The target is a DUF4019 domain-containing protein from Halomonas.

Target sequence: MMKQLLTLVTLCLFAFASLAQSSNVVDEANAWLTTVDAGKYEESWQQAGGYFQSAISQAEWVDALNNARSPLGELLSRVVTESTEHDSLPGVPDSHYTIMIFESQFEHLEAAKETVTLVNEASNWHVVGYFIAPGH

Starting antibody Fv, numbered sequentially along each chain: VH: QVQLQQPGAELVKPGASVKLSCKASGYIFTYNYINWVKQRPGQGLEWIGNVFPRDGNTNYNEKFKNKATLTVDTSSSTAYMQLSSLTSDDSAFYYCVRQTILQIFYWGQGTLVTVSA VL: EIVMTQAAPSVPVTPGESVSISCRSSKSVDLTTGYGIPNWFLQRPGQSPQLLIYRTSIRASGVPDRFSGSGSETAFTLRTSRVEAEDVGVYYCMQIEGKPLTFGSGTKLELK

The predicted pose of the binder on its target:
Amino acid sequence: MMKQLLTLVTLCLFAFASLAQSSNVVDEANAWLTTVDAGKYEESWQQAGGYFQSAISQAEWVDALNNARSPLGELLSRVVTESTEHDSLPGVPDSHYTIMIFESQFEHLEAAKETVTLVNEASNWHVVGYFIAPGH
Amino acid sequence: QVQLQQPGAELVKPGASVKLSCKASGYIFTYNYINWVKQRPGQGLEWIGNVFPRDGNTNYNEKFKNKATLTVDTSSSTAYMQLSSLTSDDSAFYYCVRQTILQIFYWGQGTLVTVSA
Amino acid sequence: EIVMTQAAPSVPVTPGESVSISCRSSKSVDLTTGYGIPNWFLQRPGQSPQLLIYRTSIRASGVPDRFSGSGSETAFTLRTSRVEAEDVGVYYCMQIEGKPLTFGSGTKLELK
């Protein structure tokens, strides 16, 4: 009884540690996407990391999302399908990146692929990229 | 508003070196790669290498690693490419190219280097 | 290194035509991350190259909506509908998947 309970608790602690590690980056990506889904495009730029903010002005970002997201209508579903870690990505400095890929559906687009890139800086995750395309 | 200012031309002698400048404005210089690209008149485009201004890290095309040296001066927001041991094969346009993390590329106007005795 | 092939060195066009320009990579580009996906540039006579399309299909700021891009893995296409005189120039694809960065040899769009 005691050994089985301790083994179960140990297994749960490992599972919680694994889930907590994943959910920190997942939570940041989902929070940022929620801002975008709500049409708060200026806020999505303000919440992004420095590399993103240096890549595109707030005004250009708002215009880009007005073109790319507003015509899609409301989000109907979103499921993460891949989450990969990278120490190197093309055209960016070496760091600790996570790329998350979502399959999503919108009112006016039956299948979409969303890609969110996050960088870890000082143990915090920041969004540094977002792309959306029709699903394949 | 984003500008990469390059001198229009440089006339240099064979065997000499030249240091080409690229002055950036309108963005945070330390957060984007500066790439350098060669184009002989009427020819295609060749990537020489890049530099990340925040830390000075460089990547070179193997073809150019003994020809070009890439540096930055963050206090003046200026990238430099030194070309050494110049020959007529080095006569070309040389572009500096800003690359953002979103893979948006902004080109300077280019410097025409002419190597002539 | 990754070779980018533009099989057509030139494409003659009449104003108002729709035209497509093809580019093929020697290695499959990782579409999962989207960071290595080729860009498209236009170099008009006497000018430096200008970004038209990045990440396969996204128009750069200020690029007319008659330009569009598509592609997957190794095959990429730039299309422009209702060609105008200002569209004359050389079109280059460029890959950023691997180092060195490499360009296609270019496709010249010329008026008939």

All structures and binding effects described here are inferred by computation, and none has been observed experimentally.

## Step 1

With light L31V and light I58F, the design is predicted to bind better. Light position 58, in CDR-L2, trades contact with target Phe131 for contact with target Trp61 and Ala64, while light position 31 makes no lasting contact as either residue. The larger aromatic ring may reach a new hydrophobic patch, though the two substitutions are not tested separately. Both are carried forward.

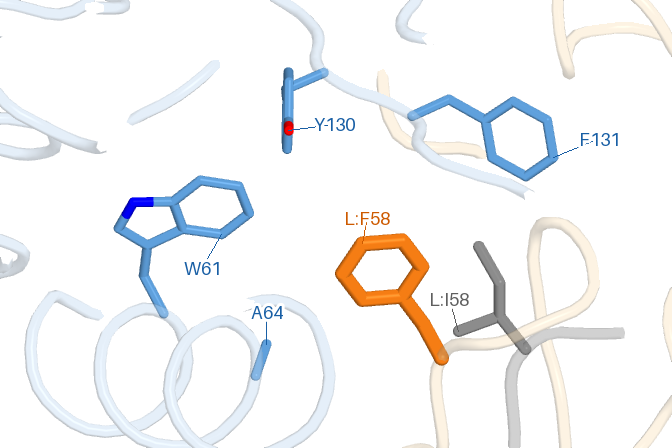
Light I58F near target Trp61, Ala64 and Phe131, with the old side chain gray, the new one orange and target residues blue. The close-ups each come from a single predicted structure, whose polar contacts are dashed; the text follows the consensus of the predictions, so the two can differ.

## Step 2

Heavy L102R with light S61L leaves predicted binding about the same. In CDR-H3, heavy Leu102 rests against target Phe52, Ala55 and Ile56. Arginine gives up Phe52 but reaches target Phe131 and hydrogen-bonds to the target Tyr130 backbone, its long aliphatic stem plausibly standing in for leucine. Light Leu61 loses the serine's hydrogen bond to target Glu60. Neither substitution is kept.

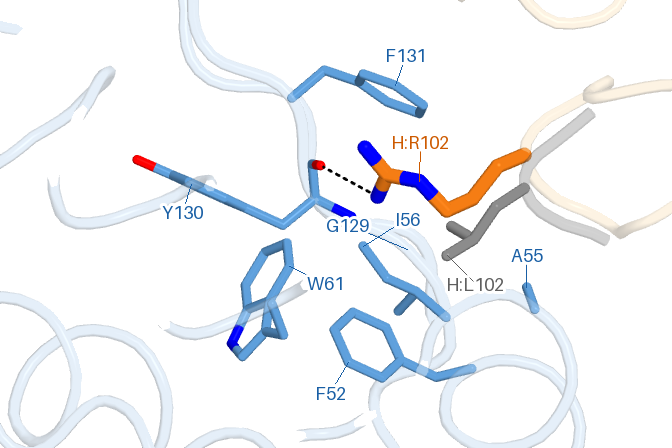
Heavy L102R among target Phe52, Ala55, Ile56, Tyr130 and Phe131.

## Step 3

The modelled interaction is essentially unchanged by heavy R54Y and light I37L. Heavy position 54, in CDR-H2, loses its hydrogen bond to target Tyr51, and light position 37 lets go of target Phe131. These contacts may be dispensable, or offset by gains such as a hydrogen bond from heavy Gln99 to the target Gly91 backbone. The step 1 design stays.

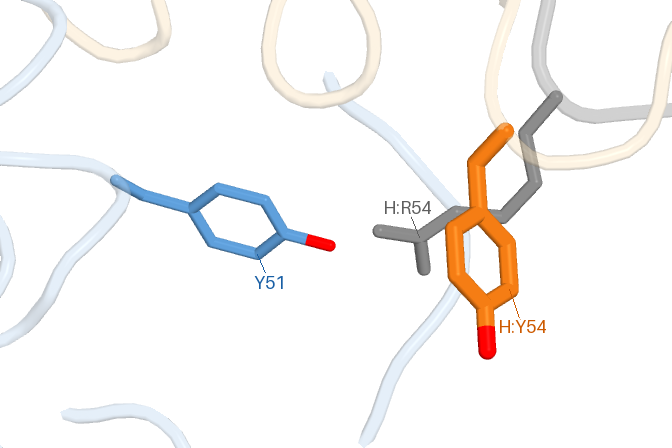
Heavy R54Y beside target Tyr51.

## Step 4

Heavy Y31W and light Y35M together are predicted to bind more weakly. Light Tyr35, in CDR-L1, lies against target Leu89, Pro90, Val92 and Thr117, whereas methionine retains only Leu89 and Pro90. A flexible chain probably covers this surface less well than a broad ring. Heavy Trp31 also loses the tyrosine's contact with target Ser54, so either substitution could be responsible. Both are dropped.

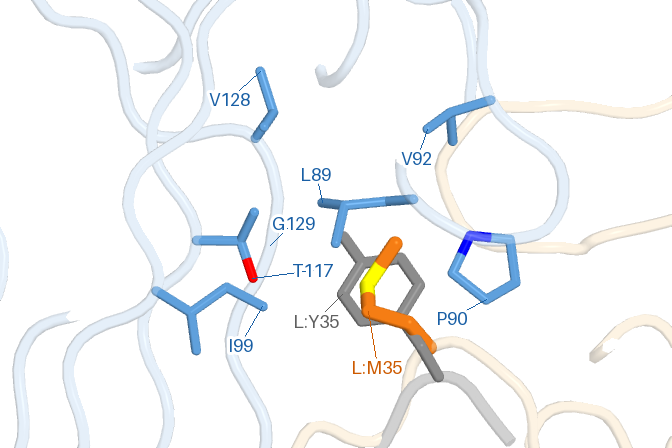
Light Y35M with target Leu89, Pro90, Val92 and Thr117.

## Step 5

By the score, heavy Q103G with light T33N is level with the best design so far. Glycine removes the hydrogen bond from heavy position 103 to the target Pro90 backbone. Light Asn33 stays against target Ile99 and adds a hydrogen bond to target Thr84, so one polar contact may compensate for the other. The pair is not adopted.

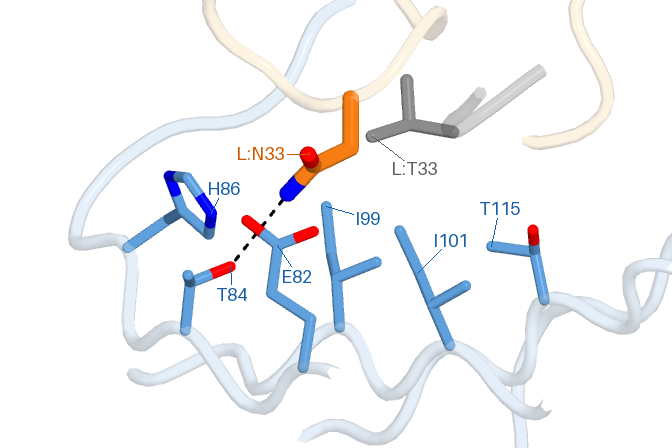
Light T33N near target Thr84 and Ile99.

## Step 6

Combining heavy F52Y and light G34D is predicted to destabilize the complex. Heavy Tyr52 keeps the contact with target Pro93 and adds a hydrogen bond to target Tyr51. Light Asp34 bonds to target Thr115, where glycine had no lasting contact. These gains do not explain the result, although desolvating a carboxylate or losing glycine's backbone freedom could be costly. Neither change is retained.

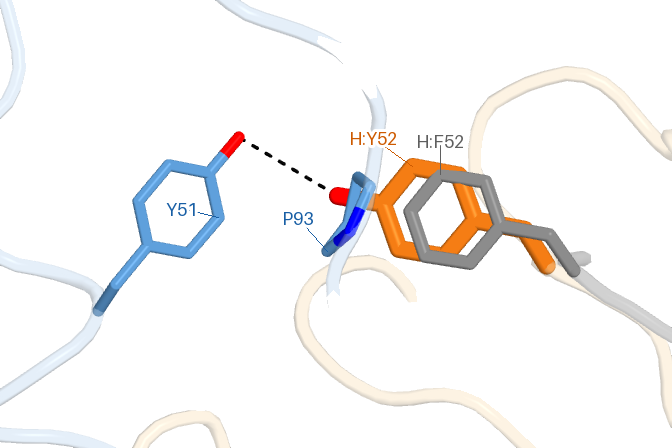
Heavy F52Y with target Tyr51 and Pro93.

## Step 7

The CDR-H3 pair heavy Q103Y and heavy I104L is inferior by the score. Heavy Tyr103 preserves the hydrogen bond to the target Pro90 backbone and adds packing against that proline, while heavy Leu104 meets target Ile56 as isoleucine did. The contacts offer no clear reason for the decline, and the pair is set aside.

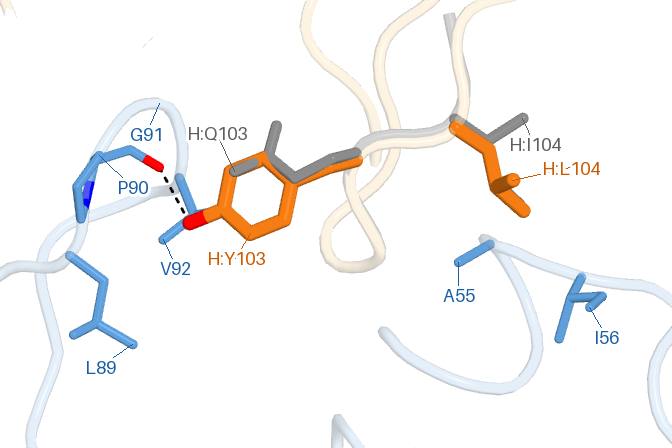
Heavy Q103Y and I104L near target Ile56 and Pro90.

## Step 8

With heavy T100E, heavy I101K and light Y35W, the design is predicted to bind far worse. No reliable binding arrangement emerges, so only the old contacts can be read. Heavy Thr100 sits against target Ala55, and heavy Ile101 among target Tyr51, Val92 and Val128. Charges are likely to be unwelcome in such nonpolar surroundings, and tryptophan may crowd the site of light Tyr35. All three are discarded.

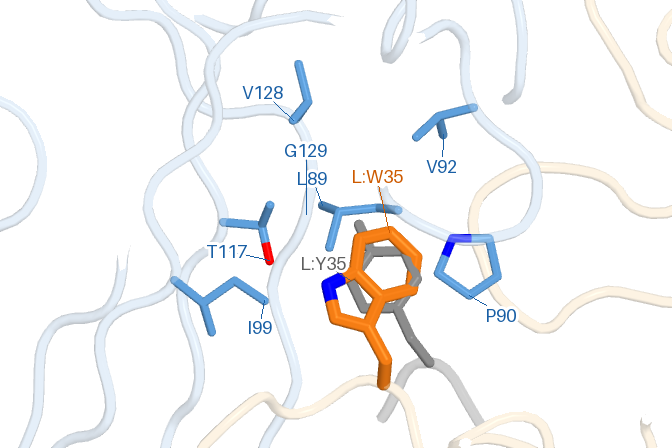
Light Y35W with target Leu89, Pro90, Val92 and Thr117.

## Step 9

The modelled interaction gets stronger with heavy Y31D and heavy Y33P, both in CDR-H1. Heavy Asp31 keeps target Tyr51 but releases Gly50 and Ser54, and heavy Pro33 keeps target Gly91 but releases Val92. Meanwhile, heavy Asn32 and heavy Tyr106 gain hydrogen bonds to the backbones of target Gly91 and Ala55, respectively. Removing the bulky rings, perhaps helped by proline's rigidity, may let the neighbours seat better. This becomes the best design so far.

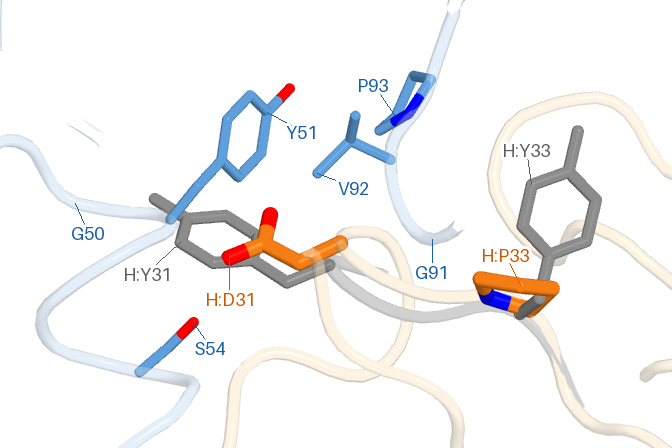
Heavy Y31D and Y33P near target Tyr51, Ser54, Gly91 and Val92.

## Step 10

Heavy I101Y, heavy I104W and light F58V are predicted to destabilize the complex greatly. The variant cannot be placed on the target with confidence. Large rings may not fit where heavy Ile101 meets target Tyr51, Val92 and Val128, or where heavy Ile104 meets target Ile56. Valine also removes the light Phe58 ring, which here lies against target Trp61, Ala64 and Ala68. The step 9 design stays.

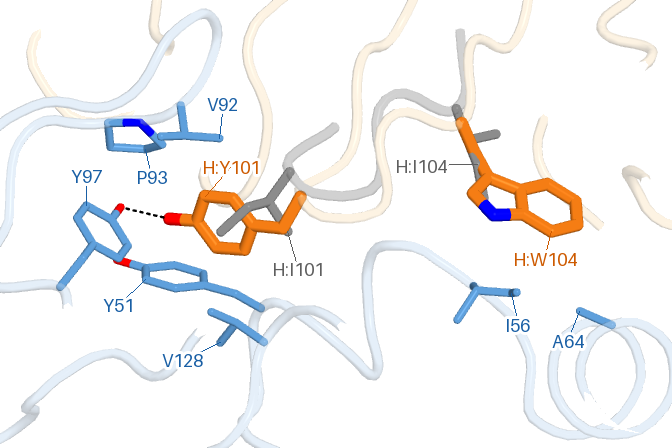
Heavy I101Y and I104W with target Tyr51, Ile56, Val92 and Val128.

## Step 11

A variant carrying heavy N32E, light Y35V and light R59V is predicted to bind much more weakly. Heavy Glu32 loses the hydrogen bond to the target Gly91 backbone and only grazes the surface. Light Val35 keeps target Pro90 but loses target Ile99 and the tyrosine's hydrogen bond to target Thr117. Light Arg59 merely brushed target Asn67, so the other two changes are likelier causes. None is kept.

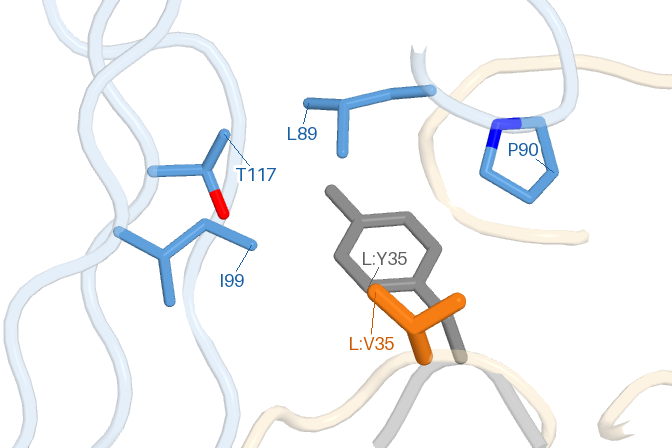
Light Y35V near target Pro90, Ile99 and Thr117.

## Step 12

Heavy L102G with light S61N is far inferior by the score. The modelled placement is too uncertain to give new contacts. Glycine removes the side chain that covers target Phe52, Ala55 and Ile56 and may loosen CDR-H3. Since arginine was tolerated in step 2, a substantial side chain may matter more than leucine itself. Replacing light Ser61 beside target Glu60 could also contribute. Both substitutions are dropped.

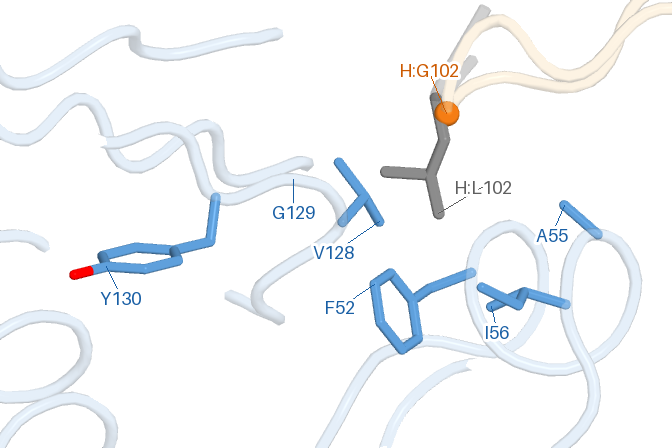
Heavy L102G beside target Phe52, Ala55 and Ile56.

## Step 13

The modelled interaction gets much weaker with heavy R54P, light Y35R and light S57K. No dependable complex results. The replaced residues all made hydrogen bonds: heavy Arg54 to target Tyr51, light Tyr35 to target Thr117, and light Ser57 to the target Ile132 backbone. Proline may distort CDR-H2, and light Arg35 could be repelled by target Lys113, but these are conjectures. The best design so far is unchanged.

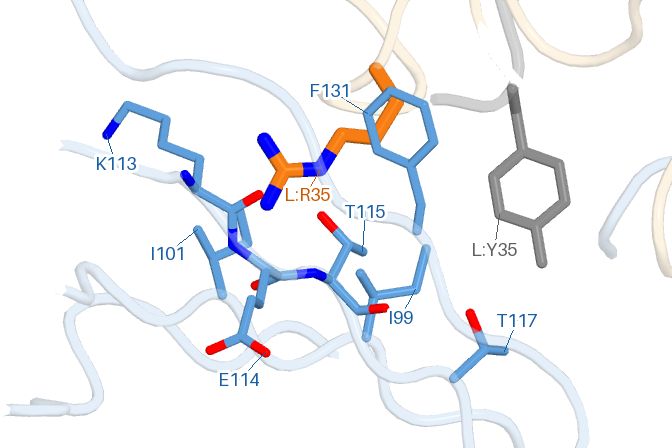
Light Y35R laid onto the earlier design's pose, near target Ile99, Lys113 and Thr117.

## Step 14

Heavy F52Y, light I37G and light P100T together are predicted to bind more tightly. Heavy Tyr52 stays against target Val92 and adds a hydrogen bond to the target Gly91 backbone. Light Gly37 gives up target Phe131, and light position 100 has no lasting contact before or after. Nearby, light Ile96 gains contact with target Pro90 and light Lys99 bonds to target Ser88, suggesting that CDR-L3 resettles.

The gain comes even though heavy Arg54 loses its bond to target Tyr51 and heavy Asp55 approaches the like-charged target Asp94. Heavy F52Y also appeared in step 6, so its value may depend on the accompanying changes. All three are carried forward.

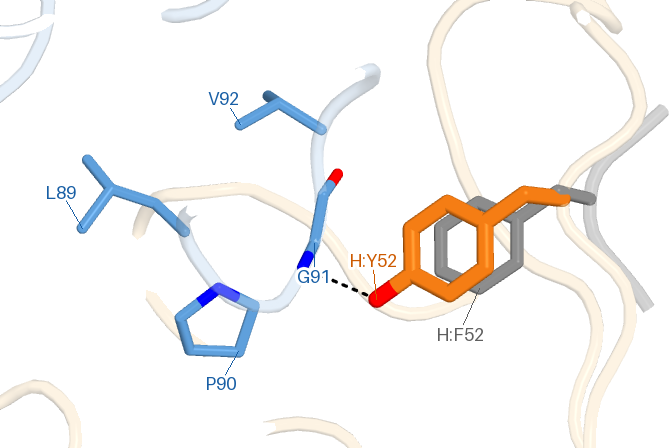
Heavy F52Y beside target Gly91 and Val92.

## Step 15

With heavy R54G, heavy R98P and light F58D, the design is predicted to bind far worse. Heavy position 54 loses target Pro93, and heavy position 98 loses its hydrogen bond to the target Ser54 backbone. Light Phe58 now lies against target Phe131, and aspartate keeps that contact but puts a charge beside a nonpolar ring. Heavy Asn32 and Pro33 also release target Gly91, hinting at wider disruption. The step 14 design stays.

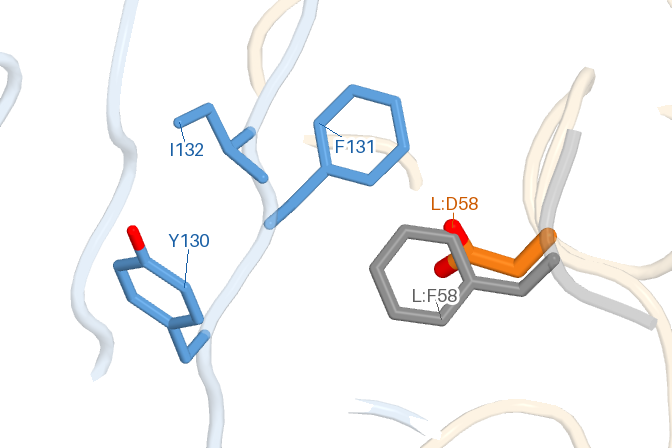
Light F58D next to target Phe131.

## Step 16

Heavy L102R with light G98H makes no appreciable difference to the modelled interaction. Heavy Arg102 again exchanges target Phe52 for Phe131 while holding Ala55 and Ile56, which supports the idea that a long side chain can serve here. Light His98 only skims target Ser88 and Pro90, much as glycine skimmed Pro90. Neither is adopted.

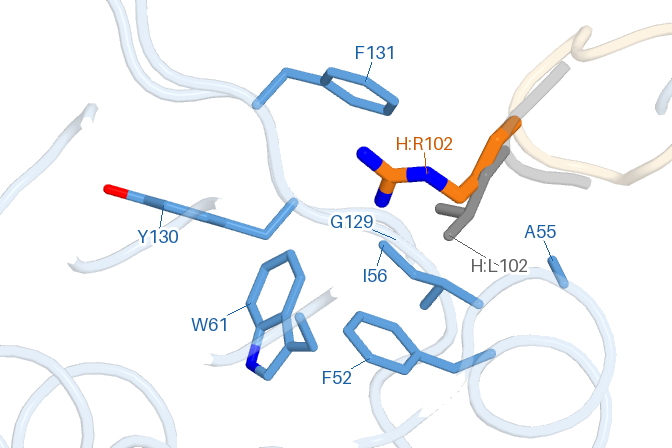
Heavy L102R with target Phe52, Ala55, Ile56 and Phe131.

## Step 17

Heavy N32D and heavy T100V are predicted to destabilize the complex severely. Heavy Val100 meets target Ala55 as threonine did, but heavy Asp32 loses the hydrogen bond to the target Gly91 backbone. Heavy Pro33 and Tyr52 also detach from that loop. Unlike asparagine, a carboxylate cannot donate a hydrogen bond, which would also fit step 11, although loss of the threonine hydroxyl may matter too. Both are discarded.

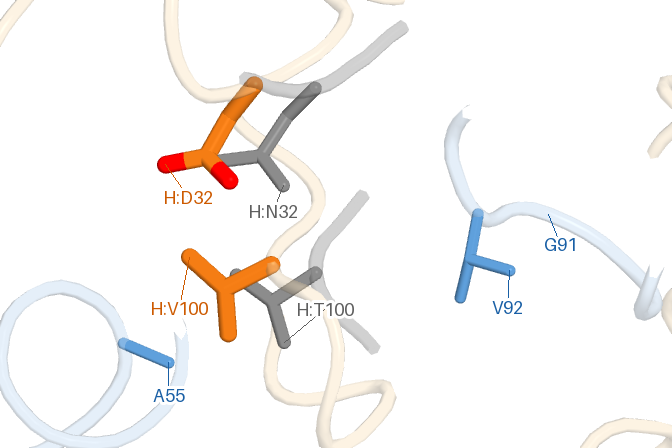
Heavy T100V and N32D near target Ala55, Gly91 and Val92.

## What the predictions favor

The best design overall comes from step 14 and is predicted to bind far better than the start, with a confidently modelled interface. It carries heavy Y31D, Y33P and F52Y, and light L31V, I37G, I58F and P100T.

Final sequence: VH: QVQLQQPGAELVKPGASVKLSCKASGYIFTDNPINWVKQRPGQGLEWIGNVYPRDGNTNYNEKFKNKATLTVDTSSSTAYMQLSSLTSDDSAFYYCVRQTILQIFYWGQGTLVTVSA VL: EIVMTQAAPSVPVTPGESVSISCRSSKSVDVTTGYGGPNWFLQRPGQSPQLLIYRTSFRASGVPDRFSGSGSETAFTLRTSRVEAEDVGVYYCMQIEGKTLTFGSGTKLELK

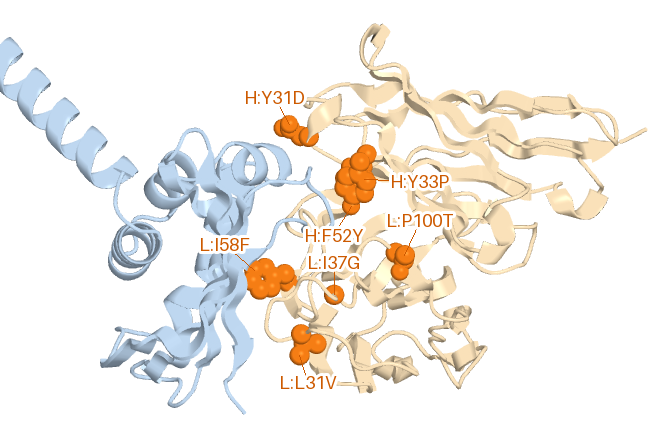
The whole final complex, with the target pale blue, the binder pale orange and side chains that differ from the start as orange spheres.

The predictions favor a nonpolar CDR-H3 core, with a medium-sized aliphatic residue at heavy 101 against target Tyr51, Val92 and Val128. Heavy 102 suits a substantial side chain, leucine or arginine, over target Ala55 and Ile56. On the light chain, they favor tyrosine at 35, covering target Pro90 and Ile99 and bonding to Thr117. They also favor an aromatic ring at light 58, although its modelled partner shifts between target Trp61 and Phe131.

Around this core, the target's backbone offers hydrogen bonds: Gly91 to heavy Asn32 and Tyr52, and Ser54 to heavy Arg98. The smaller pair of heavy Asp31 and Pro33 is preferred to the original tyrosines, and light Lys99 supplies a salt bridge to target Asp94.

Changes to avoid include acidic residues at heavy 32, charge or extra bulk at heavy 101, glycine at heavy 102, and replacement of light Tyr35 or Phe58. Each was tried only alongside other substitutions, so these preferences remain inferences.